Q: What are the two proteins?

A: The target is a PsbP C-terminal domain-containing protein from Xanthocytophaga, possibly just one domain of it: MGFQLKIFLFVLTVWGVGFQGIPKLKKTKLTDQITVSLPDDFHPMTDDEIAAKYFVSRKPTASFSSADRVADFSFNQTTTPGRQQDLAMLKDFFKSGIRSNFTKVDFIQEGVVQINERDFIVLEYTAELRDEDPNSANKGITRQYSYIVYTTIRNKVNVMAFNCPVQVREHWQPIAKEVMNSIKISGK

The starting design is a 63-residue minibinder: MTKEELLEKMEEKQMEVLDEFRKMYKNGKSPEATKKIDELMKEMSEINLNIMGVDKEEFKKFQ

Computed backbone of the complex, before any changes:
Amino acid sequence: MGFQLKIFLFVLTVWGVGFQGIPKLKKTKLTDQITVSLPDDFHPMTDDEIAAKYFVSRKPTASFSSADRVADFSFNQTTTPGRQQDLAMLKDFFKSGIRSNFTKVDFIQEGVVQINERDFIVLEYTAELRDEDPNSANKGITRQYSYIVYTTIRNKVNVMAFNCPVQVREHWQPIAKEVMNSIKISGK
Amino acid sequence: MTKEELLEKMEEKQMEVLDEFRKMYKNGKSPEATKKIDELMKEMSEINLNIMGVDKEEFKKFQ
């Protein structure tokens, strides 16, 4: 009885998600120089949400989550040095880092692209992490979809990332593309 | 090793890896350059696992 009801509700939920279009995006200020447009239901993560999602050593400069907390957008101002002319080399550097952090990575796209008259590294991928530590709270296999763009501002790398579970990629992937295409950076 | 020491070691290793990519881009790809980068990436991954281990132990203390 309960199992049949769960299966039926799950099917209806998947069907409903597939019919949602691109939500209205709202302009969000990341810094005095950087804006991005995020879906209406994205909110700045609270301290509790940040603590639940990130280890202290990996806290982003700013982070936002969808209302259901399934998708997130993060912004990091890093100390990694780089110039705009270095983006092709930096792409290989960041790609190698991604491959080393996951059990399996499937790149959907990689390259240097122009977004609103500024050059960005784009790395879009699905990744799989297997945690076989029997004492870990995160046992099993985690599969995520990631759309990451990198650029340099005043010779430092800035990173913007959109993530969601692979299971809901069909819904979020076109949204992530719109979000990243909305990035505007003023100045040098 | 403390968490702060591990983070400092990670930053140093990341710079070593970046410097090898710069050399490879300047001098051209070679088996020697690729092998060096692969070795450094392994070292960086080990440091990352140690940092994650420290973070997990700190999280348990607040349970």

Every structure and every effect on binding here comes from a model's predictions, not from an assay.

Q: Where does the binder sit?

A: Its first helix lies against the target's loop residue P81 and a helical surface formed by A88, M89, D92, F93 and S96. Its second helix reaches the target's S96 and a loop carrying F55, S57 and R58.

Q: The first variant has F21->M and D55->Q. What do the original residues touch, and what happens?

A: Binder F21, in the first helix, rests on the target's M89, D92, F93 and S96. Binder D55, in the second, touches target F55 and hydrogen-bonds to S57. The predicted effect is negative. The pose shifts, with M21 reaching only D92 and F93, and Q55 only target V56. Methionine probably covers this surface less well than a ring, though either mutation could be responsible.

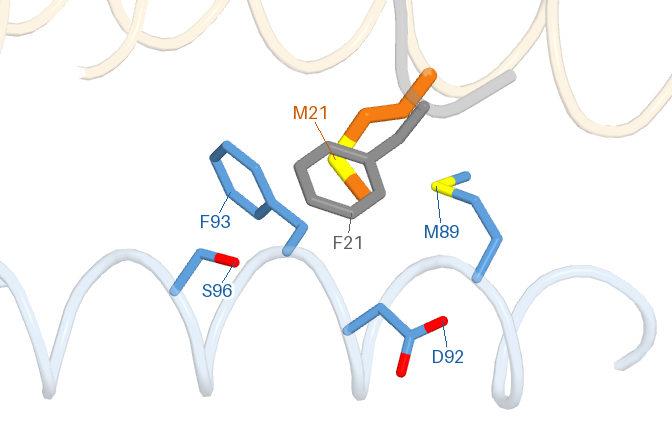
F21->M beside target M89, D92, F93 and S96, with the old side chain gray, the new one orange and target residues blue. These views use one predicted model apiece and draw its polar contacts as dashes; some don't hold up in repeat predictions, and the text doesn't count them.

Q: What about L18->M with F21->A?

A: Binder L18 nestles among the target's P81, M89 and F93, sharing the last two with F21. This variant is expected to reduce affinity sharply, and it has no reliable docked structure. Alanine likely leaves a hole where the ring was, but the two mutations cannot be separated.

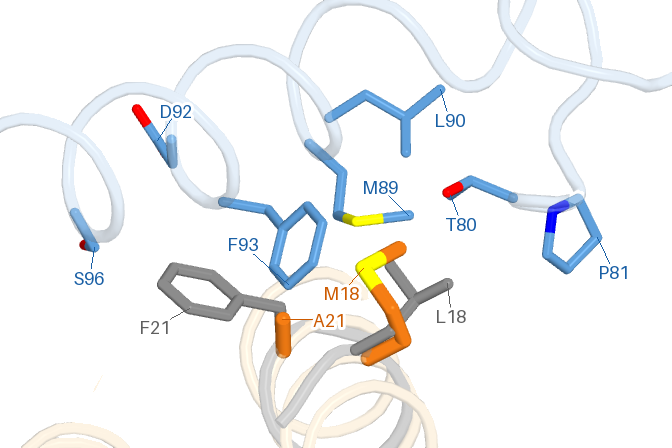
L18->M and F21->A, laid onto the earlier pose, near target P81, M89, D92 and F93.

Q: And F21->M together with Y25->H?

A: Binder Y25, a turn beyond F21, lies against target A88, M89 and D92 and hydrogen-bonds to the A88 backbone. The predicted effect is strongly negative, with no trustworthy placement. Shrinking both neighboring aromatic residues probably removes too much packing surface.

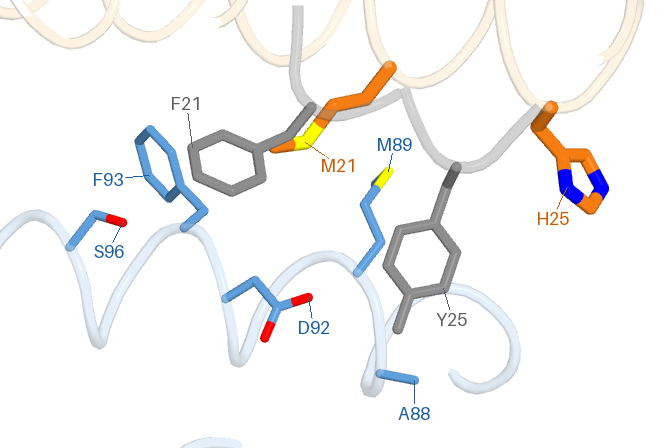
F21->M and Y25->H with target A88, M89, D92, F93 and S96.

Q: How do V17->Y and S45->I fare?

A: Binder V17 touches target F93, while S45, in the second helix, just grazes target S100. A large drop in affinity is expected, and the binding pose becomes uncertain. Both replacements are bulkier, so crowding at either position is plausible.

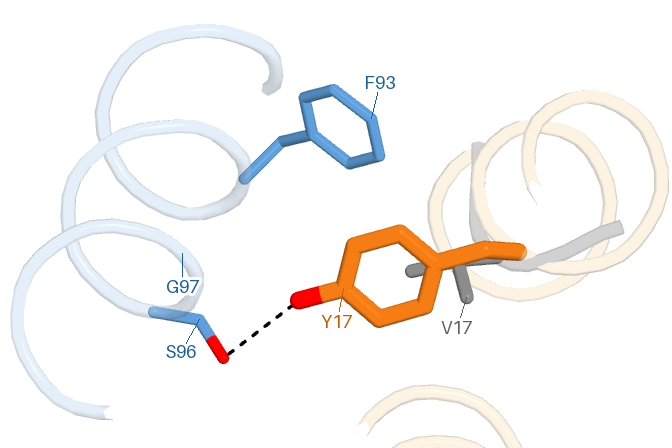
V17->Y near target F93, S96 and G97.

Q: What comes of L18->I and Y25->M?

A: The binder's leucine meets target P81, M89 and F93, and its tyrosine meets A88, M89 and D92. The predicted effect is again strongly negative, leaving no dependable pose. Isoleucine branches closer to the backbone and may fit differently, while methionine lacks tyrosine's ring and hydroxyl.

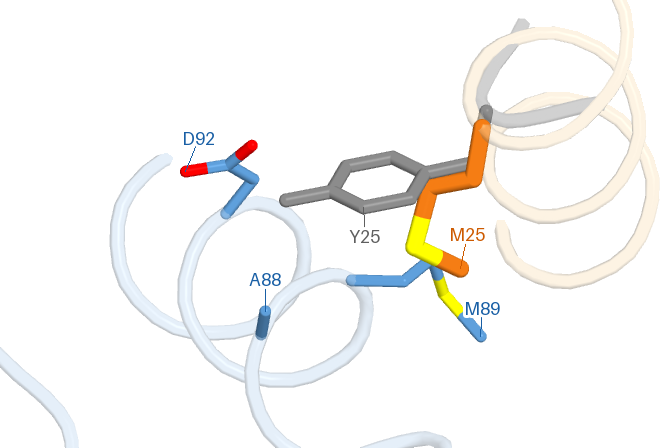
Y25->M, overlaid on the earlier pose, by target A88, M89 and D92.

Q: Next is Q14->M with L49->R.

A: Binder Q14 only brushes target F93, and L49 has no consistent contact. The pair is expected to enhance affinity, so this becomes the best design so far. M14 now leans on F93, while R49 makes no lasting contact. Binder S45 gains a hydrogen bond to target S100, and D55 gains one to the V56 backbone. A nonpolar side chain plausibly suits F93 better than an amide does, although R49 could contribute indirectly.

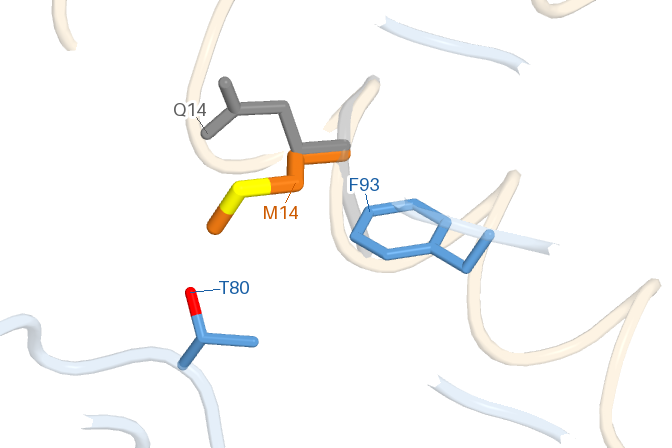
Q14->M beside target T80 and F93.

Q: On that design, what do E11->K and K60->R do?

A: Binder E11 hardly touches target T79, and K60 has no regular partner. Predicted affinity is essentially unchanged, and neither mutation is kept. Neither new side chain settles against the target, which may explain why even a charge reversal matters little in this pose.

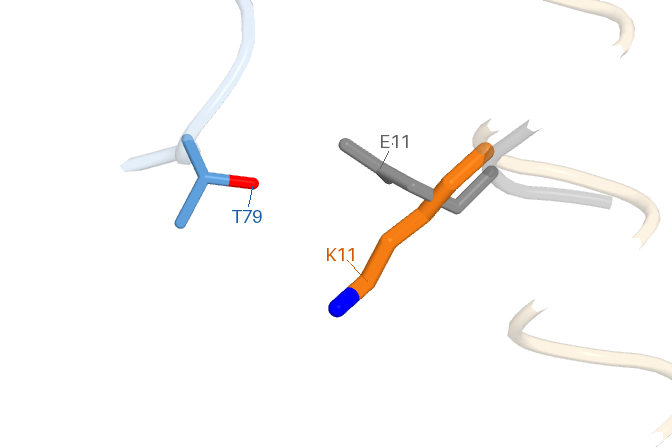
E11->K near target T79.

Q: What about L18->H and I51->L?

A: Binder L18 sits among target P81, M89 and F93, whereas I51 skims S57 and R58. The predicted effect is strongly negative, and no convincing complex emerges. A polar histidine among nonpolar neighbors is the likelier cause, though it is not tested alone.

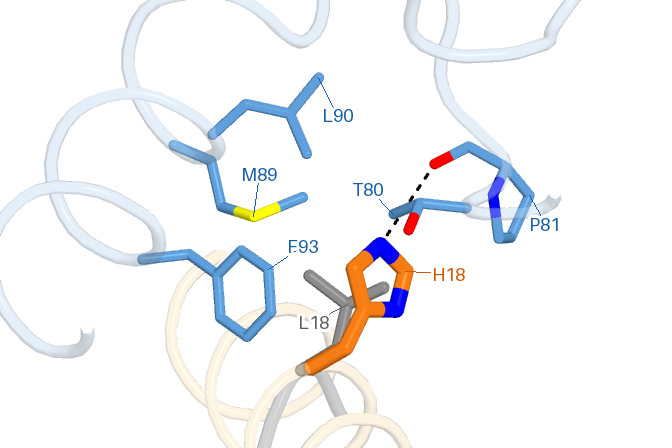
L18->H with target T80, P81, M89, L90 and F93.

Q: And M52->V with D55->Q?

A: Both binder residues touch target F55, and D55 also hydrogen-bonds to V56 and S57. The predicted effect is neutral, so the best design so far stands. In a shifted pose, V52 still meets F55 and Q55 keeps the bond to the V56 backbone. Binder I51 gains contact with target S57, while N48 loses its bond to R58. This end of the interface seems able to trade contacts.

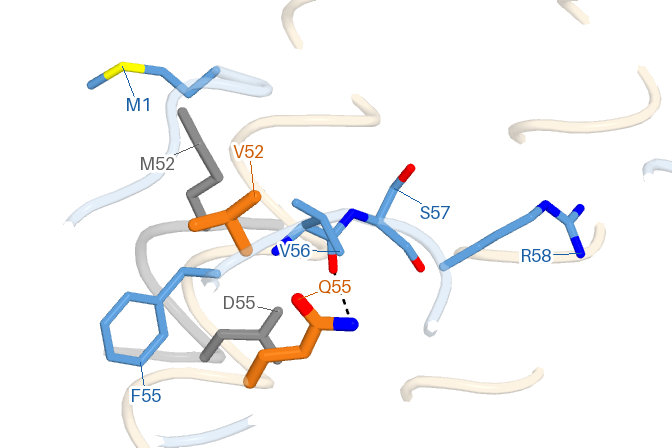
D55->Q and M52->V near target F55, V56, S57 and R58.

Q: How does E11->Q with L18->F turn out?

A: Binder E11 is at the fringe by target T79, and L18 is against P81, M89 and F93. Affinity is expected to fall steeply. Q11 has no stable contact. F18 touches target T80, P81, L90 and F93 but not M89, and binder S45 and D55 each lose a hydrogen bond. Since position 11 tolerated lysine, the ring at 18 is the main suspect, perhaps because it pries the surfaces apart.

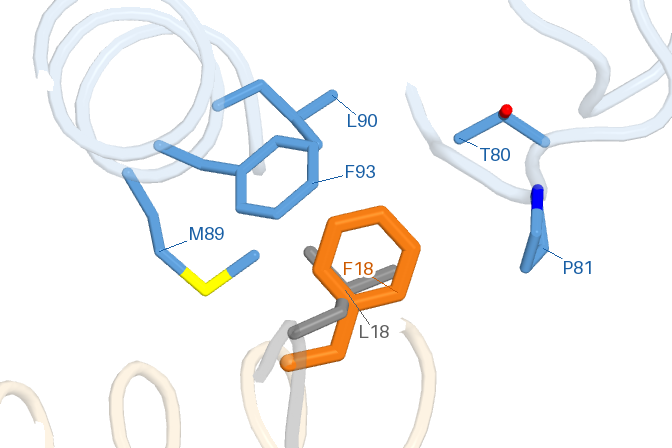
L18->F among target T80, P81, M89, L90 and F93.

Q: What happens with L7->F and Y25->N?

A: Binder L7 scarcely reaches target S57. Y25 lies on A88, M89 and D92, with hydrogen bonds to A88 and D92. The predicted effect is negative. F7 meets target S57 and R58, and binder E11 gains a salt bridge to R58. However, N25 retains only M89, and the second helix loses contacts with the target loop. Asparagine is probably too short to replace tyrosine.

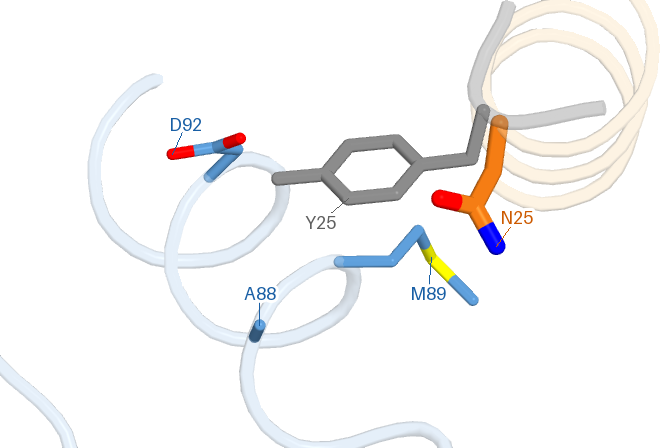
Y25->N beside target A88, M89 and D92.

Q: What does M41->L do on its own?

A: Binder M41, in the second helix, rests on target S96. The mutation is expected to enhance affinity and joins the best design so far. L41 covers both S96 and S100, although binder D55 loses its bond to the V56 backbone and K56 leaves target F55. Leucine's branched, less flexible side chain may sit more snugly against these small serines.

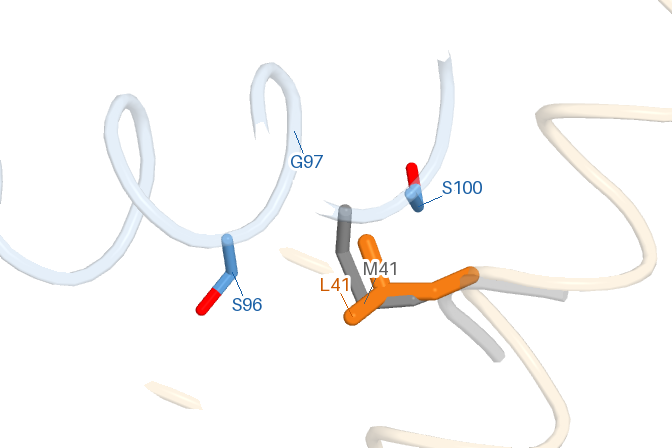
M41->L near target S96, G97 and S100.

Q: With L41 in place, what about K3->Y and F21->I?

A: Binder K3 makes glancing contact with target V56, and F21 spans M89, D92, F93 and S96. The predicted effect is strongly negative, and the binder has no well-defined position. Y3 may contribute, but every variant lacking F21 has fared worse, suggesting that nonpolar character cannot substitute for its broad ring.

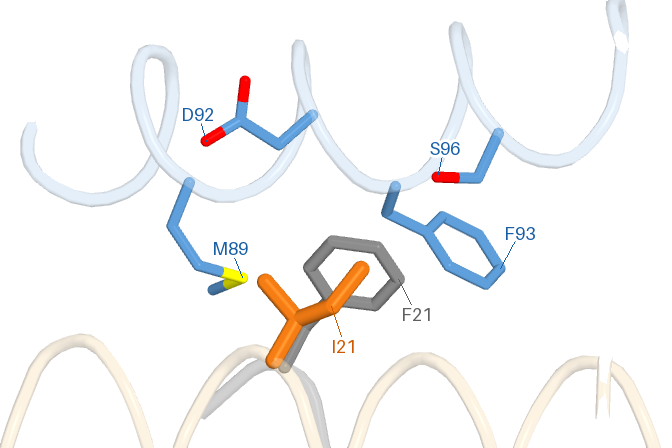
F21->I with target M89, D92, F93 and S96.

Q: And F59->Y alone?

A: Binder F59, late in the second helix, has no persistent target contact. No appreciable change in affinity is expected, and the mutation is set aside. Y59 also stays free of the target, so its hydroxyl apparently finds no partner.

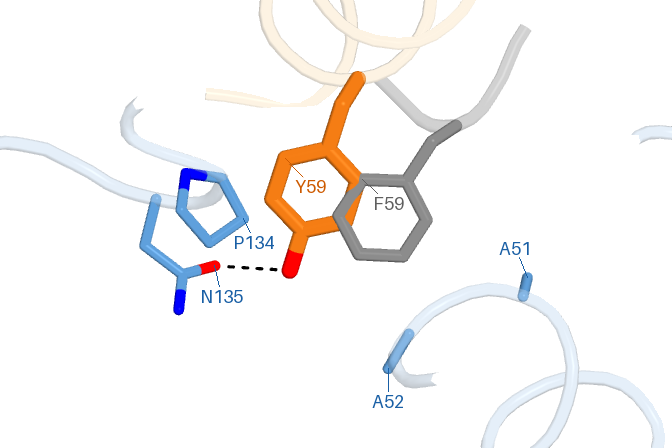
F59->Y with target A51, A52, P134 and N135.

Q: What about M52->L?

A: In this design, binder M52 only grazes target F55. The predicted effect is neutral, and methionine stays. L52 touches F55 just as lightly, while binder N48 picks up a hydrogen bond to target N101. So loose a contact probably demands no particular shape.

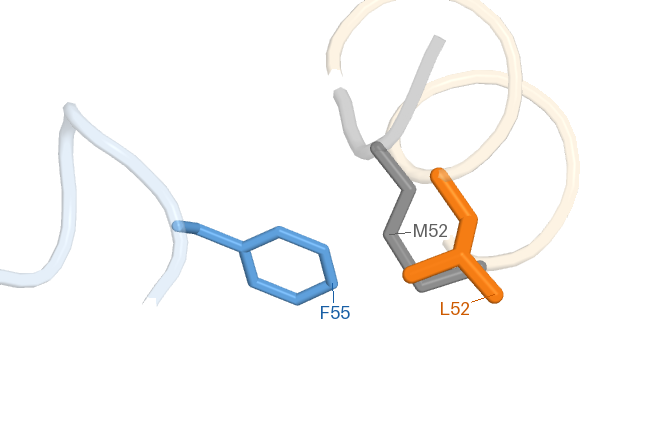
M52->L beside target F55.

Q: How does S45->F fare?

A: Binder S45 hydrogen-bonds to the backbone of target S100. This mutation is expected to reduce affinity greatly. F45 presses against target G97 and S100, and the hydrogen bond is gone. The helices probably approach too closely here for a ring, which would also fit the earlier result with isoleucine.

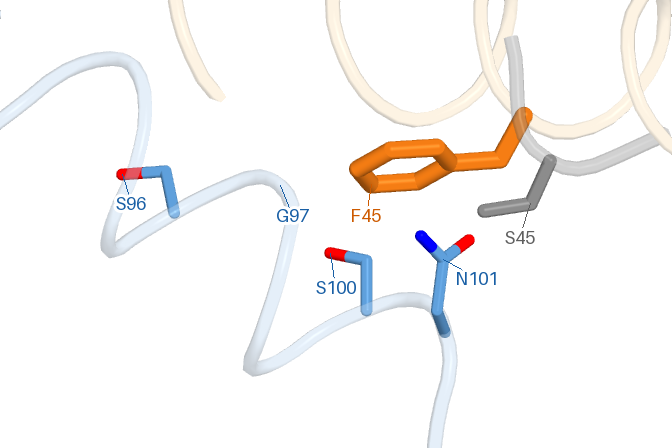
S45->F against target S96, G97, S100 and N101.

Q: Now L7->F with E57->R?

A: Binder L7 now rests on target S57, and binder E57 has no steady contact. The predicted effect is positive, and both mutations enter the best design so far. The pose shifts, and F7 lies against target F55 and R58, while R57 finds no regular partner. An aromatic ring suits both phenylalanine and arginine as neighbors, which may explain the gain. This time, unlike in the earlier F7 variant, Y25 is intact.

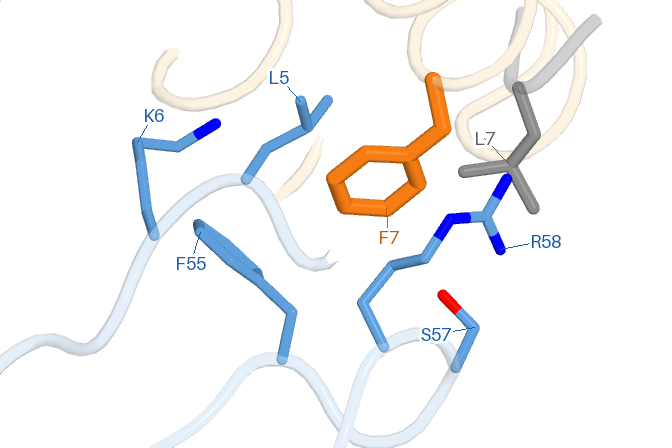
L7->F near target F55, S57 and R58.

Q: What follows from F7->L with F59->Y?

A: Binder F7 contacts target F55 and R58, while F59 has no sustained contact. The variant is expected to reduce affinity and is not kept. The pose moves, L7 returns to target S57, and binder E4 and E11 lose their salt bridges to R58. Y59 again lacks a partner. Because that mutation was neutral earlier, the loss points to F7, which may hold the helix where the glutamates can reach R58.

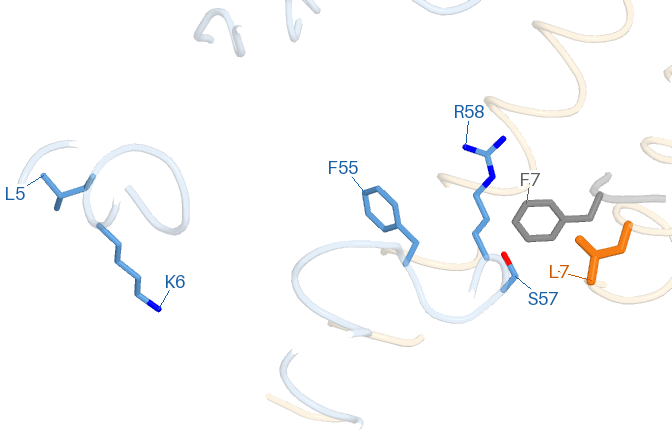
F7->L near target F55, S57 and R58.

Q: Which design is best overall?

A: It carries L7->F, Q14->M, M41->L, L49->R and E57->R. Its interface is confidently modelled, and its predicted binding is far better than that of the start: MTKEELFEKMEEKMMEVLDEFRKMYKNGKSPEATKKIDELLKEMSEINRNIMGVDKREFKKFQ

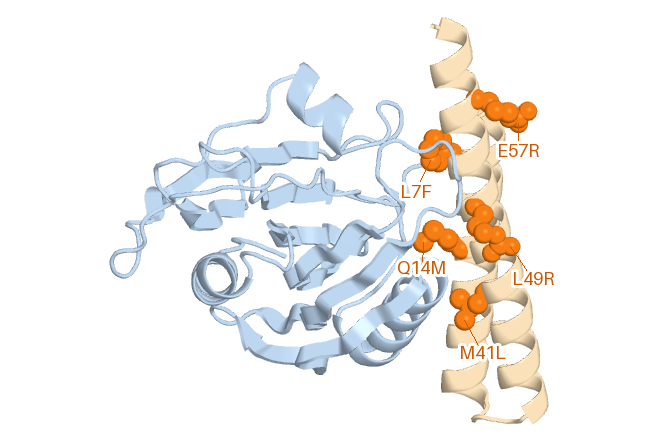
The final complex, with the target pale blue, the binder pale orange and side chains that differ from the start as orange spheres.

Q: What does this target want from a binder?

A: The predictions favor a closely fitted nonpolar face over target M89 and F93, with leucine at binder position 18, phenylalanine at 21, and tyrosine at 25, which also hydrogen-bonds to target D92. Binder V17 and M15 flank this patch at target F93 and P81. Methionine at 14 arrived in a favorable pair, though it is not among the final design's main contacts.

Along target S96 to S100, the predictions favor leucine at binder position 41 and a small hydrogen-bonding serine at 45. At target F55 and R58, they favor an aromatic ring at binder position 7, with E4 and E11 pairing with the arginine. Binder positions 52 and 59 appear tolerant of the similar residues tried.

They disfavor bulk at 45, smaller side chains at 21 or 25, and reshaping 18, even conservatively, although the evidence for those last three positions comes entirely from paired mutations.